Antibody variants against a Bordetella STAS-domain protein

The starting design was an antibody Fv that sat across a mostly helical face of its target, a predicted NTP binding protein from Bordetella that contains a STAS domain. All structures and binding effects described here were computed, and none was measured in an experiment.

Target sequence: MVRFHTLRLDGELNIYRAQDTRQQLLRTVAGLASQPEPQALDIDLSGVSEIDTSGVQLLLATMRYAQSQGMDTRLVRHSVAVVEAMTLLGLDGYLSNTPQGKAAVQTQAPRPSADF

Starting design: VH: QVQLVQSGAEVKKPGASVKVSCKASGYTFGSYLIHWVRQAPGQGLEWMGWIKPNRGKTNYAQKVQGRVTMTADTSTSTAYMDLRSLRSDDTAVYYCARNEILKGLAVWGQGTTVTVSS VL: DIVMTQTPLSLSVTPGQPASISCKSSQSLLLSPDFHLLYWYLQKPGQPPQLLIYEHSKRASGVPDRFSGSGSGTDFTLKISRVEAEDVGIYYCMQDVELPTTFGQGTKVEIK

The predicted pose of the binder on its target:
């Protein structure tokens, strides 16, 4: 049985916050990887209000690293900012690894953005 | 103290199989990946794959995909690498190494020489 | 696959002199600012490899301070400020950014 752990990220995910966010993600991965039972990590992005290219790179690099360490990871509950950034970068495949795309969009801005 | 102790040297004919063991001590065996890396005579290091012992999850290098099986017995803290359909270019020293998150392959076994000759 | 290319492949050094080994990756190893999963190993004659450097610049426990790693992106360097007889062996770089894990070809360091 695979146990899921959820780590929620909030606020701005950008170059200025990258070191702090990196350490949080690495500590979470390290803690889960040391446990004897199967573990998986959901990275909850519902609180991410702003993200730049370095923030996207950090998320993707963390997922690749977790995979290299034998851990399943998913990005879940994408905020509008995250969906727009990943779509603009051609990374829609990472959105499809989550349940029904934007399942957690409760605060979606009423903007006519077509990018999901 | 973390240690990995491997089984002894093997001599095999082409088409046979070999199973190398790697016994771990000094840590919680199941929580850390065990990598297998081989080195042909006079050549560099070649990654073969890893196993997460508690989960039984594996990842194999494409070059050996289909011929290798990595397993682990958590009750004896021992990892195994089974390589089938041996060829002469499988002659190498086979190492197990424990992955330490962020620090990489920090602890290595002593190596197991496998010689494949007709 | 990320290809790791080391130069030189062989290096002959007078004792007490510095040595420098280059490792170039075919793709960036950058995970975040100043964070690279780039490793250096030394394989002494007749021994398994041993970890020298992790995160491109951090020395493993017990590694003398004459060893240092530096670099960014695709270009990395291992330096030995003063080579000693015990430093003889083959040096490998390794990446662990993505599967499959890959090594450089190795750099043989000898005392002349």

With each chain numbered sequentially, heavy-chain Ile101 and Leu102 lay against target Tyr65, while heavy-chain Leu33, heavy-chain Asn99 and light-chain Asp96 gathered around target Gln69. The second heavy-chain binding loop touched target Pro36 and Pro38 and formed a salt bridge to target Asp72. The first light-chain loop covered target Arg22 and Leu26.

The first mutant, with serine in place of heavy-chain Arg55, was predicted to bind better. Serine rested against target Pro38 as arginine had, while heavy-chain Lys52 traded a hydrogen bond to the backbone of target Ala33 for contact with target Gly70. A small, neutral side chain may have let this positively charged loop settle more comfortably. The change was kept.

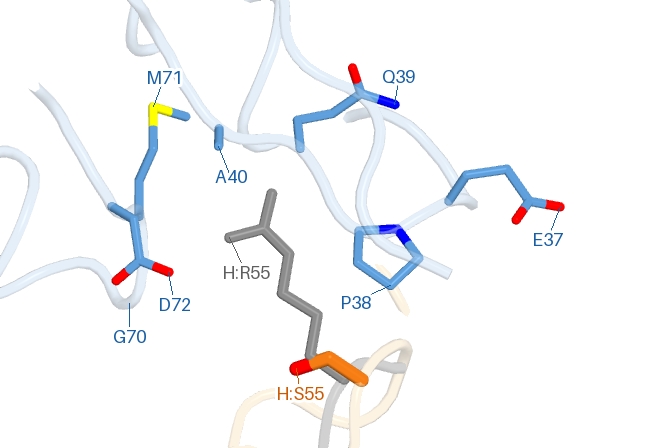
Serine (orange) in place of heavy-chain Arg55 (gray), with target residues in blue, including Pro38, Gly70 and Asp72. In every panel, a dashed line is a polar contact in that particular model; the discussion ignores those that don't recur across predictions.

Valine in place of light-chain Phe35 made a poorer predicted binder than the best design so far. The aromatic ring had spanned target Arg22 and Leu26, but valine reached only the arginine. Losing the hydrophobic contact with the leucine was the likely cost, and phenylalanine stayed.

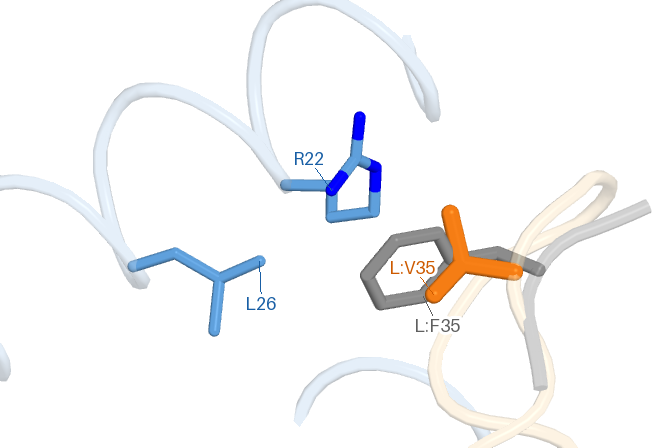
Valine in place of light-chain Phe35, beside target Arg22 and Leu26.

The next mutant had isoleucine in place of heavy-chain Leu102, light-chain Leu30 and light-chain Leu31, plus leucine in place of light-chain Pro33. It was predicted to bind worse and was dropped. Heavy-chain Ile102 preserved the old contacts. In the light chain, position 30 lost a marginal contact with target Ala61, position 31 left target Leu26, position 33 moved from target Ala18 to Gln19, and Ser32 lost its hydrogen bond to target Arg22. This suggested a disturbed light-chain loop, though no single change could be blamed.

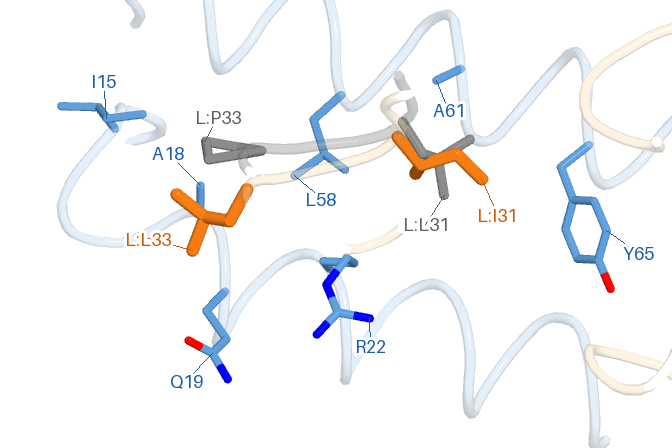
Isoleucine in place of light-chain Leu31 and leucine in place of light-chain Pro33, with target Ala18, Gln19, Arg22 and Ala61.

With leucine in place of heavy-chain Gly30, the design was predicted to bind better. Glycine had made no lasting contact, whereas leucine lay against target Pro36, whose nonpolar ring probably suited it. Heavy-chain Lys52 gained a hydrogen bond to the backbone of target Gly70, heavy-chain Asn54 met target Pro38, and light-chain Asp96 added a backbone hydrogen bond to target Ser68, although heavy-chain Lys57 drew away from target Gly70. This became the best design so far.

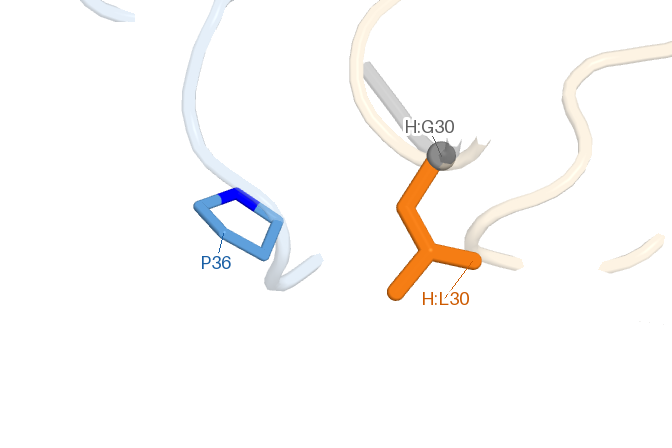
Leucine in place of heavy-chain Gly30, next to target Pro36.

Another mutant combined tryptophan in place of heavy-chain Ser31, histidine in place of heavy-chain Lys52, isoleucine in place of heavy-chain Leu102 and phenylalanine in place of light-chain Asp96. It was a far poorer predicted binder and was set aside. It could not be placed reliably on the target, so its contacts were unknown. The serine, lysine and aspartate had hydrogen bonded to target Ser34, Gly70 and Gln69, respectively, and bulky rings may have fitted these polar sites badly.

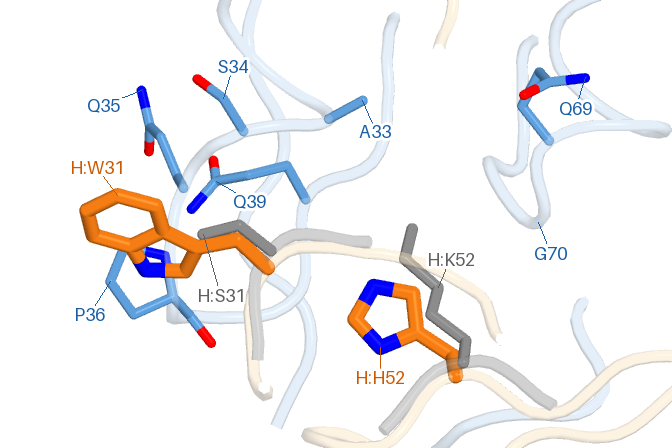
Tryptophan in place of heavy-chain Ser31 and histidine in place of heavy-chain Lys52, laid onto the earlier design's pose near target Ser34, Pro36 and Gly70.

Isoleucine in place of heavy-chain Leu30, threonine in place of heavy-chain Asn54, serine in place of heavy-chain Asn99 and glutamate in place of light-chain Asp96 came together in a mutant predicted to bind far worse. Isoleucine still met target Pro36, and serine and glutamate both still bonded to target Gln69. However, threonine exchanged a hydrogen bond to the backbone of target Gln35 and contact with target Pro38 for contact with target Pro36, and the backbone bond from light-chain position 96 to target Ser68 disappeared. Heavy-chain Lys52 and light-chain Leu99 also lost packing against target Gly70 and Gln67, respectively. Small losses may have added up, and none of these changes was kept.

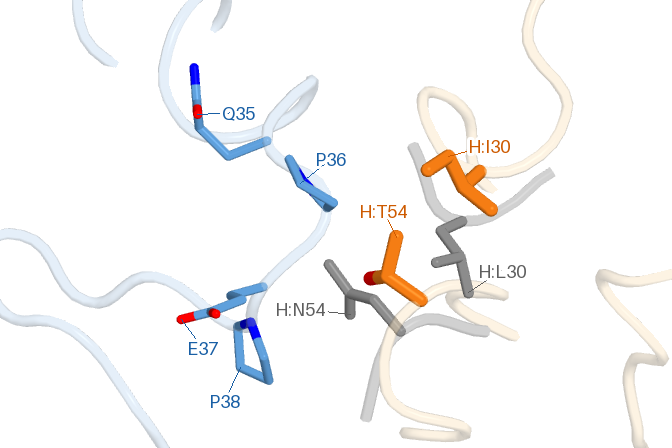
Threonine in place of heavy-chain Asn54 and isoleucine in place of heavy-chain Leu30, along target Gln35 to Pro38.

Putting arginine back in place of heavy-chain Ser55 gave a far poorer predicted binder. Contact with target Pro38 remained, but heavy-chain Lys52 left target Gly70 for the backbone of target Ala33, and heavy-chain Asn54 lost its hydrogen bond to target Gln35. As before, this position seemed to act through its neighbours. Serine was retained.

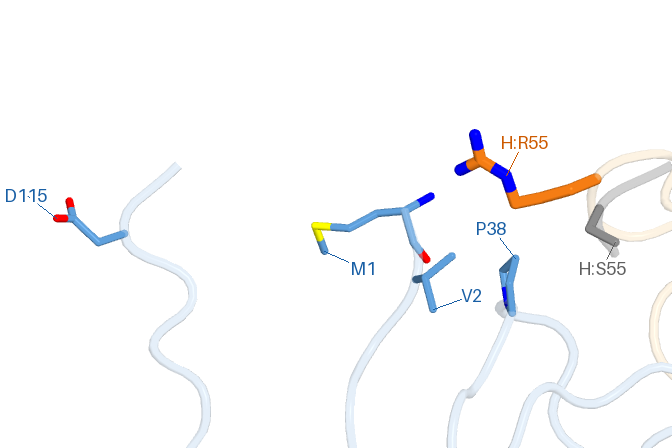
Arginine in place of heavy-chain Ser55, near target Met1, Pro38 and Asp115.

A mutant with asparagine in place of heavy-chain Lys57 was predicted to bind far worse. Lysine had formed the salt bridge with target Asp72, which a shorter, neutral amide cannot reproduce. That was the probable cause, although the mutant yielded no dependable model of the complex.

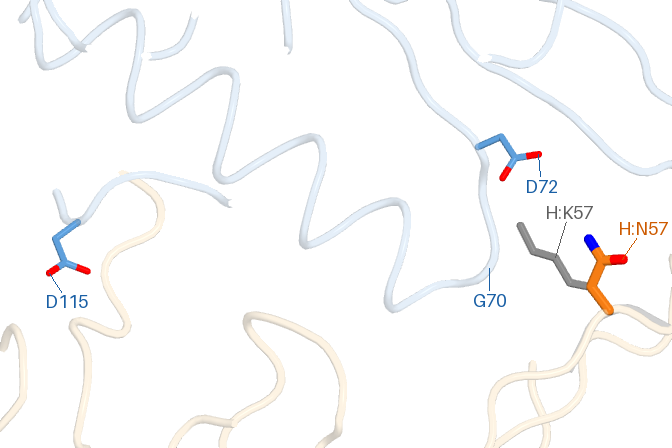
Asparagine in place of heavy-chain Lys57, with target Gly70, Asp72 and Asp115.

Histidine in place of heavy-chain Lys57 also made a far poorer predicted binder, again with an uncertain placement. Histidine is mostly uncharged at neutral pH and lacks lysine's reach, so both results pointed to a need for a long, positive side chain opposite target Asp72. Lysine stayed.

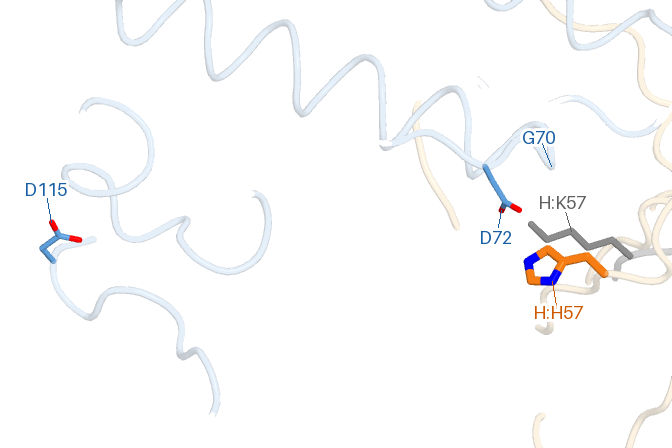
Histidine in place of heavy-chain Lys57, with target Gly70, Asp72 and Asp115.

Valine in place of heavy-chain Ile101 produced a better predicted binder and was carried forward. One carbon smaller, it kept target Ala30, Tyr65 and Gln69 but no longer reached target Ala33, and heavy-chain Trp50 lost packing against target Ser68. These losses did not explain the gain, though valine may have fitted more easily between the helices.

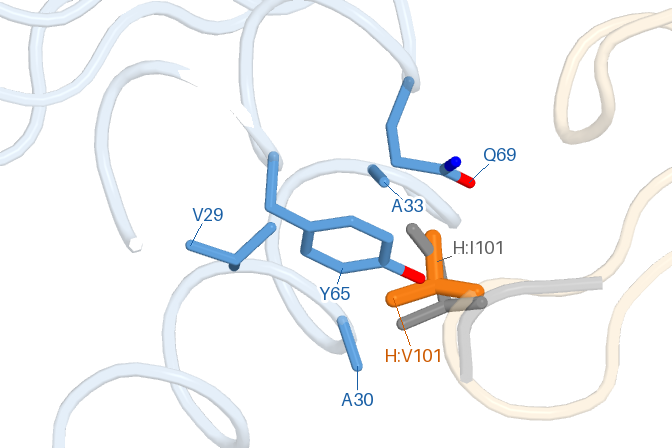
Valine in place of heavy-chain Ile101, among target Ala30, Ala33, Tyr65 and Gln69.

With aspartate in place of heavy-chain Glu100, the mutant was predicted to bind worse and was discarded. Neither residue held a consistent contact with the target, so the interface offered no explanation.

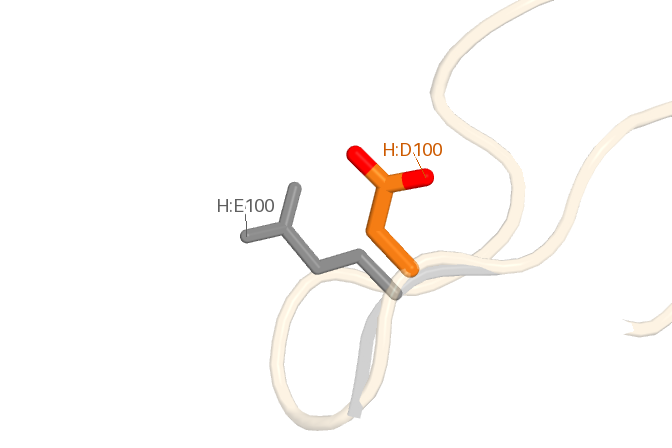
Aspartate in place of heavy-chain Glu100, with no target residue close enough to be drawn.

Asparagine in place of heavy-chain Leu33 gave a design predicted to bind far worse. Leucine had pressed against target Gln69, whereas asparagine hydrogen bonded to its backbone. Heavy-chain Trp50 regained its packing with target Ser68, but heavy-chain Lys52 and light-chain Asp96 lost their respective bonds to target Gly70 and Ser68, and light-chain Leu99 left target Gln67. The new polar bond apparently could not replace nonpolar packing, and leucine remained.

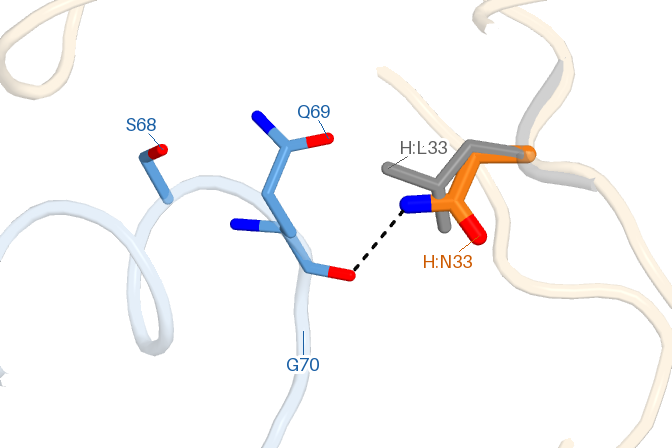
Asparagine in place of heavy-chain Leu33, beside target Ser68, Gln69 and Gly70.

The mutant with glycine in place of heavy-chain Asn99 was predicted to bind about as well as the best design so far. A hydrogen bond to target Gln69 vanished, while heavy-chain Trp50 picked up packing against target Ser68. The bond was perhaps worth little, or its loss was offset. The change was not adopted.

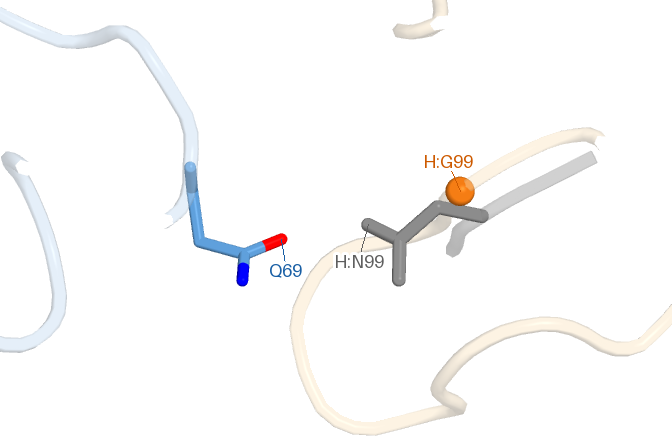
Glycine in place of heavy-chain Asn99, near target Gln69.

Next came arginine in place of heavy-chain Ser55, methionine in place of light-chain Leu30, isoleucine in place of light-chain Leu37 and tyrosine in place of light-chain Val97. This mutant was a better predicted binder, and all four changes were kept. Tyrosine preserved valine's backbone hydrogen bond with target Tyr65, and added packing against target Ala61 and a hydrogen bond to target Arg64. The arginine, methionine and isoleucine retained their predecessors' contacts with target Pro38, Ala61 (faintly) and Tyr65, respectively.

Nearby, light-chain Leu31 gained target Arg22 and Ala61, light-chain Pro33 left target Ala18, and heavy-chain Lys52 again switched from target Gly70 to Ala33. Tyrosine's ring and hydroxyl may have helped outweigh an arginine that was unfavorable alone, but none of the light-chain changes was tested separately.

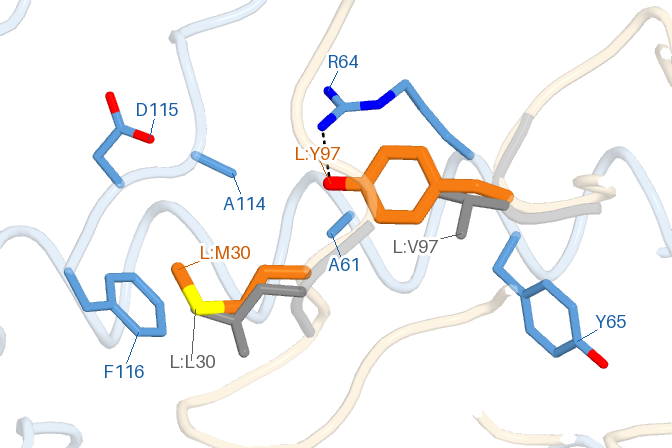
Tyrosine in place of light-chain Val97 and methionine in place of light-chain Leu30, with target Ala61, Arg64 and Tyr65.

Tryptophan in place of light-chain Phe35 made a far poorer predicted binder and was rejected. The larger ring kept target Leu26 but lost target Arg22, while light-chain Leu31 and Pro33 came away from target Arg22 and Ile15, respectively. Together with the valine result, this suggested a site sized for phenylalanine.

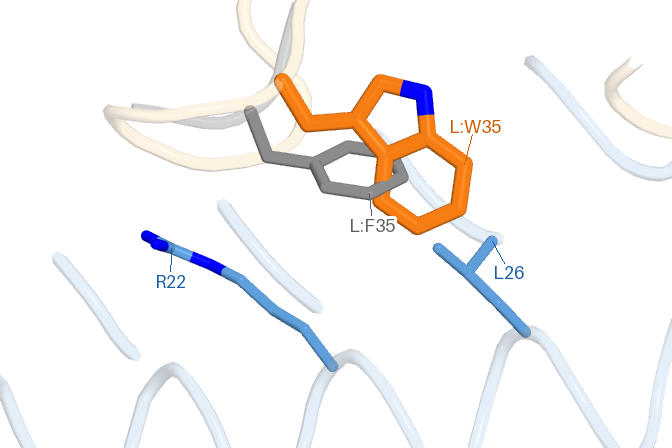
Tryptophan in place of light-chain Phe35, beside target Arg22 and Leu26.

The best design overall was predicted to bind far better than the start. It differed by heavy-chain Leu30 and Val101 and light-chain Met30, Ile37 and Tyr97, with heavy-chain position 55 back at its original arginine.

Final design: VH: QVQLVQSGAEVKKPGASVKVSCKASGYTFLSYLIHWVRQAPGQGLEWMGWIKPNRGKTNYAQKVQGRVTMTADTSTSTAYMDLRSLRSDDTAVYYCARNEVLKGLAVWGQGTTVTVSS VL: DIVMTQTPLSLSVTPGQPASISCKSSQSLMLSPDFHILYWYLQKPGQPPQLLIYEHSKRASGVPDRFSGSGSGTDFTLKISRVEAEDVGIYYCMQDYELPTTFGQGTKVEIK

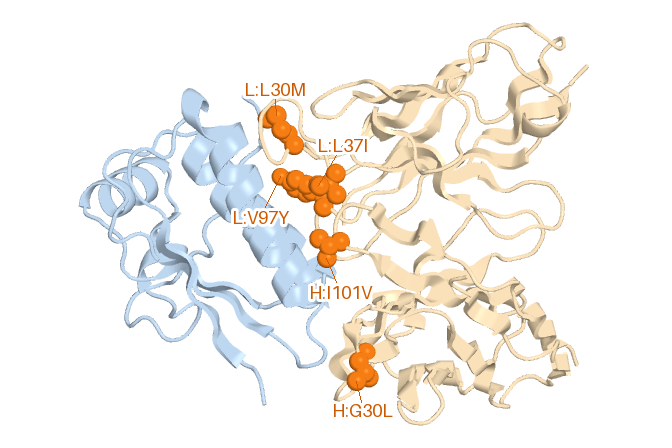
The whole final complex, with the target pale blue, the binder pale orange and the side chains that differ from the start as orange spheres.

The predictions favored nonpolar packing around target Tyr65 and Gln69, supplied by heavy-chain Leu33, Leu102 and a compact Val101, with heavy-chain Leu30 reaching target Pro36. They favored lysine at heavy-chain position 57 for target Asp72 and phenylalanine at light-chain position 35 for target Arg22 and Leu26. The best design also engaged target Arg64 through light-chain Tyr97 and a salt bridge from light-chain Glu98, though their individual worth was untested. As a lone change, serine was preferred to arginine at heavy-chain position 55. The predictions argued against removing the charge of heavy-chain Lys57, making heavy-chain Leu33 polar, shortening heavy-chain Glu100, resizing light-chain Phe35 or disturbing the hydrogen bonds around heavy-chain Lys52, heavy-chain Asn54 and light-chain Asp96.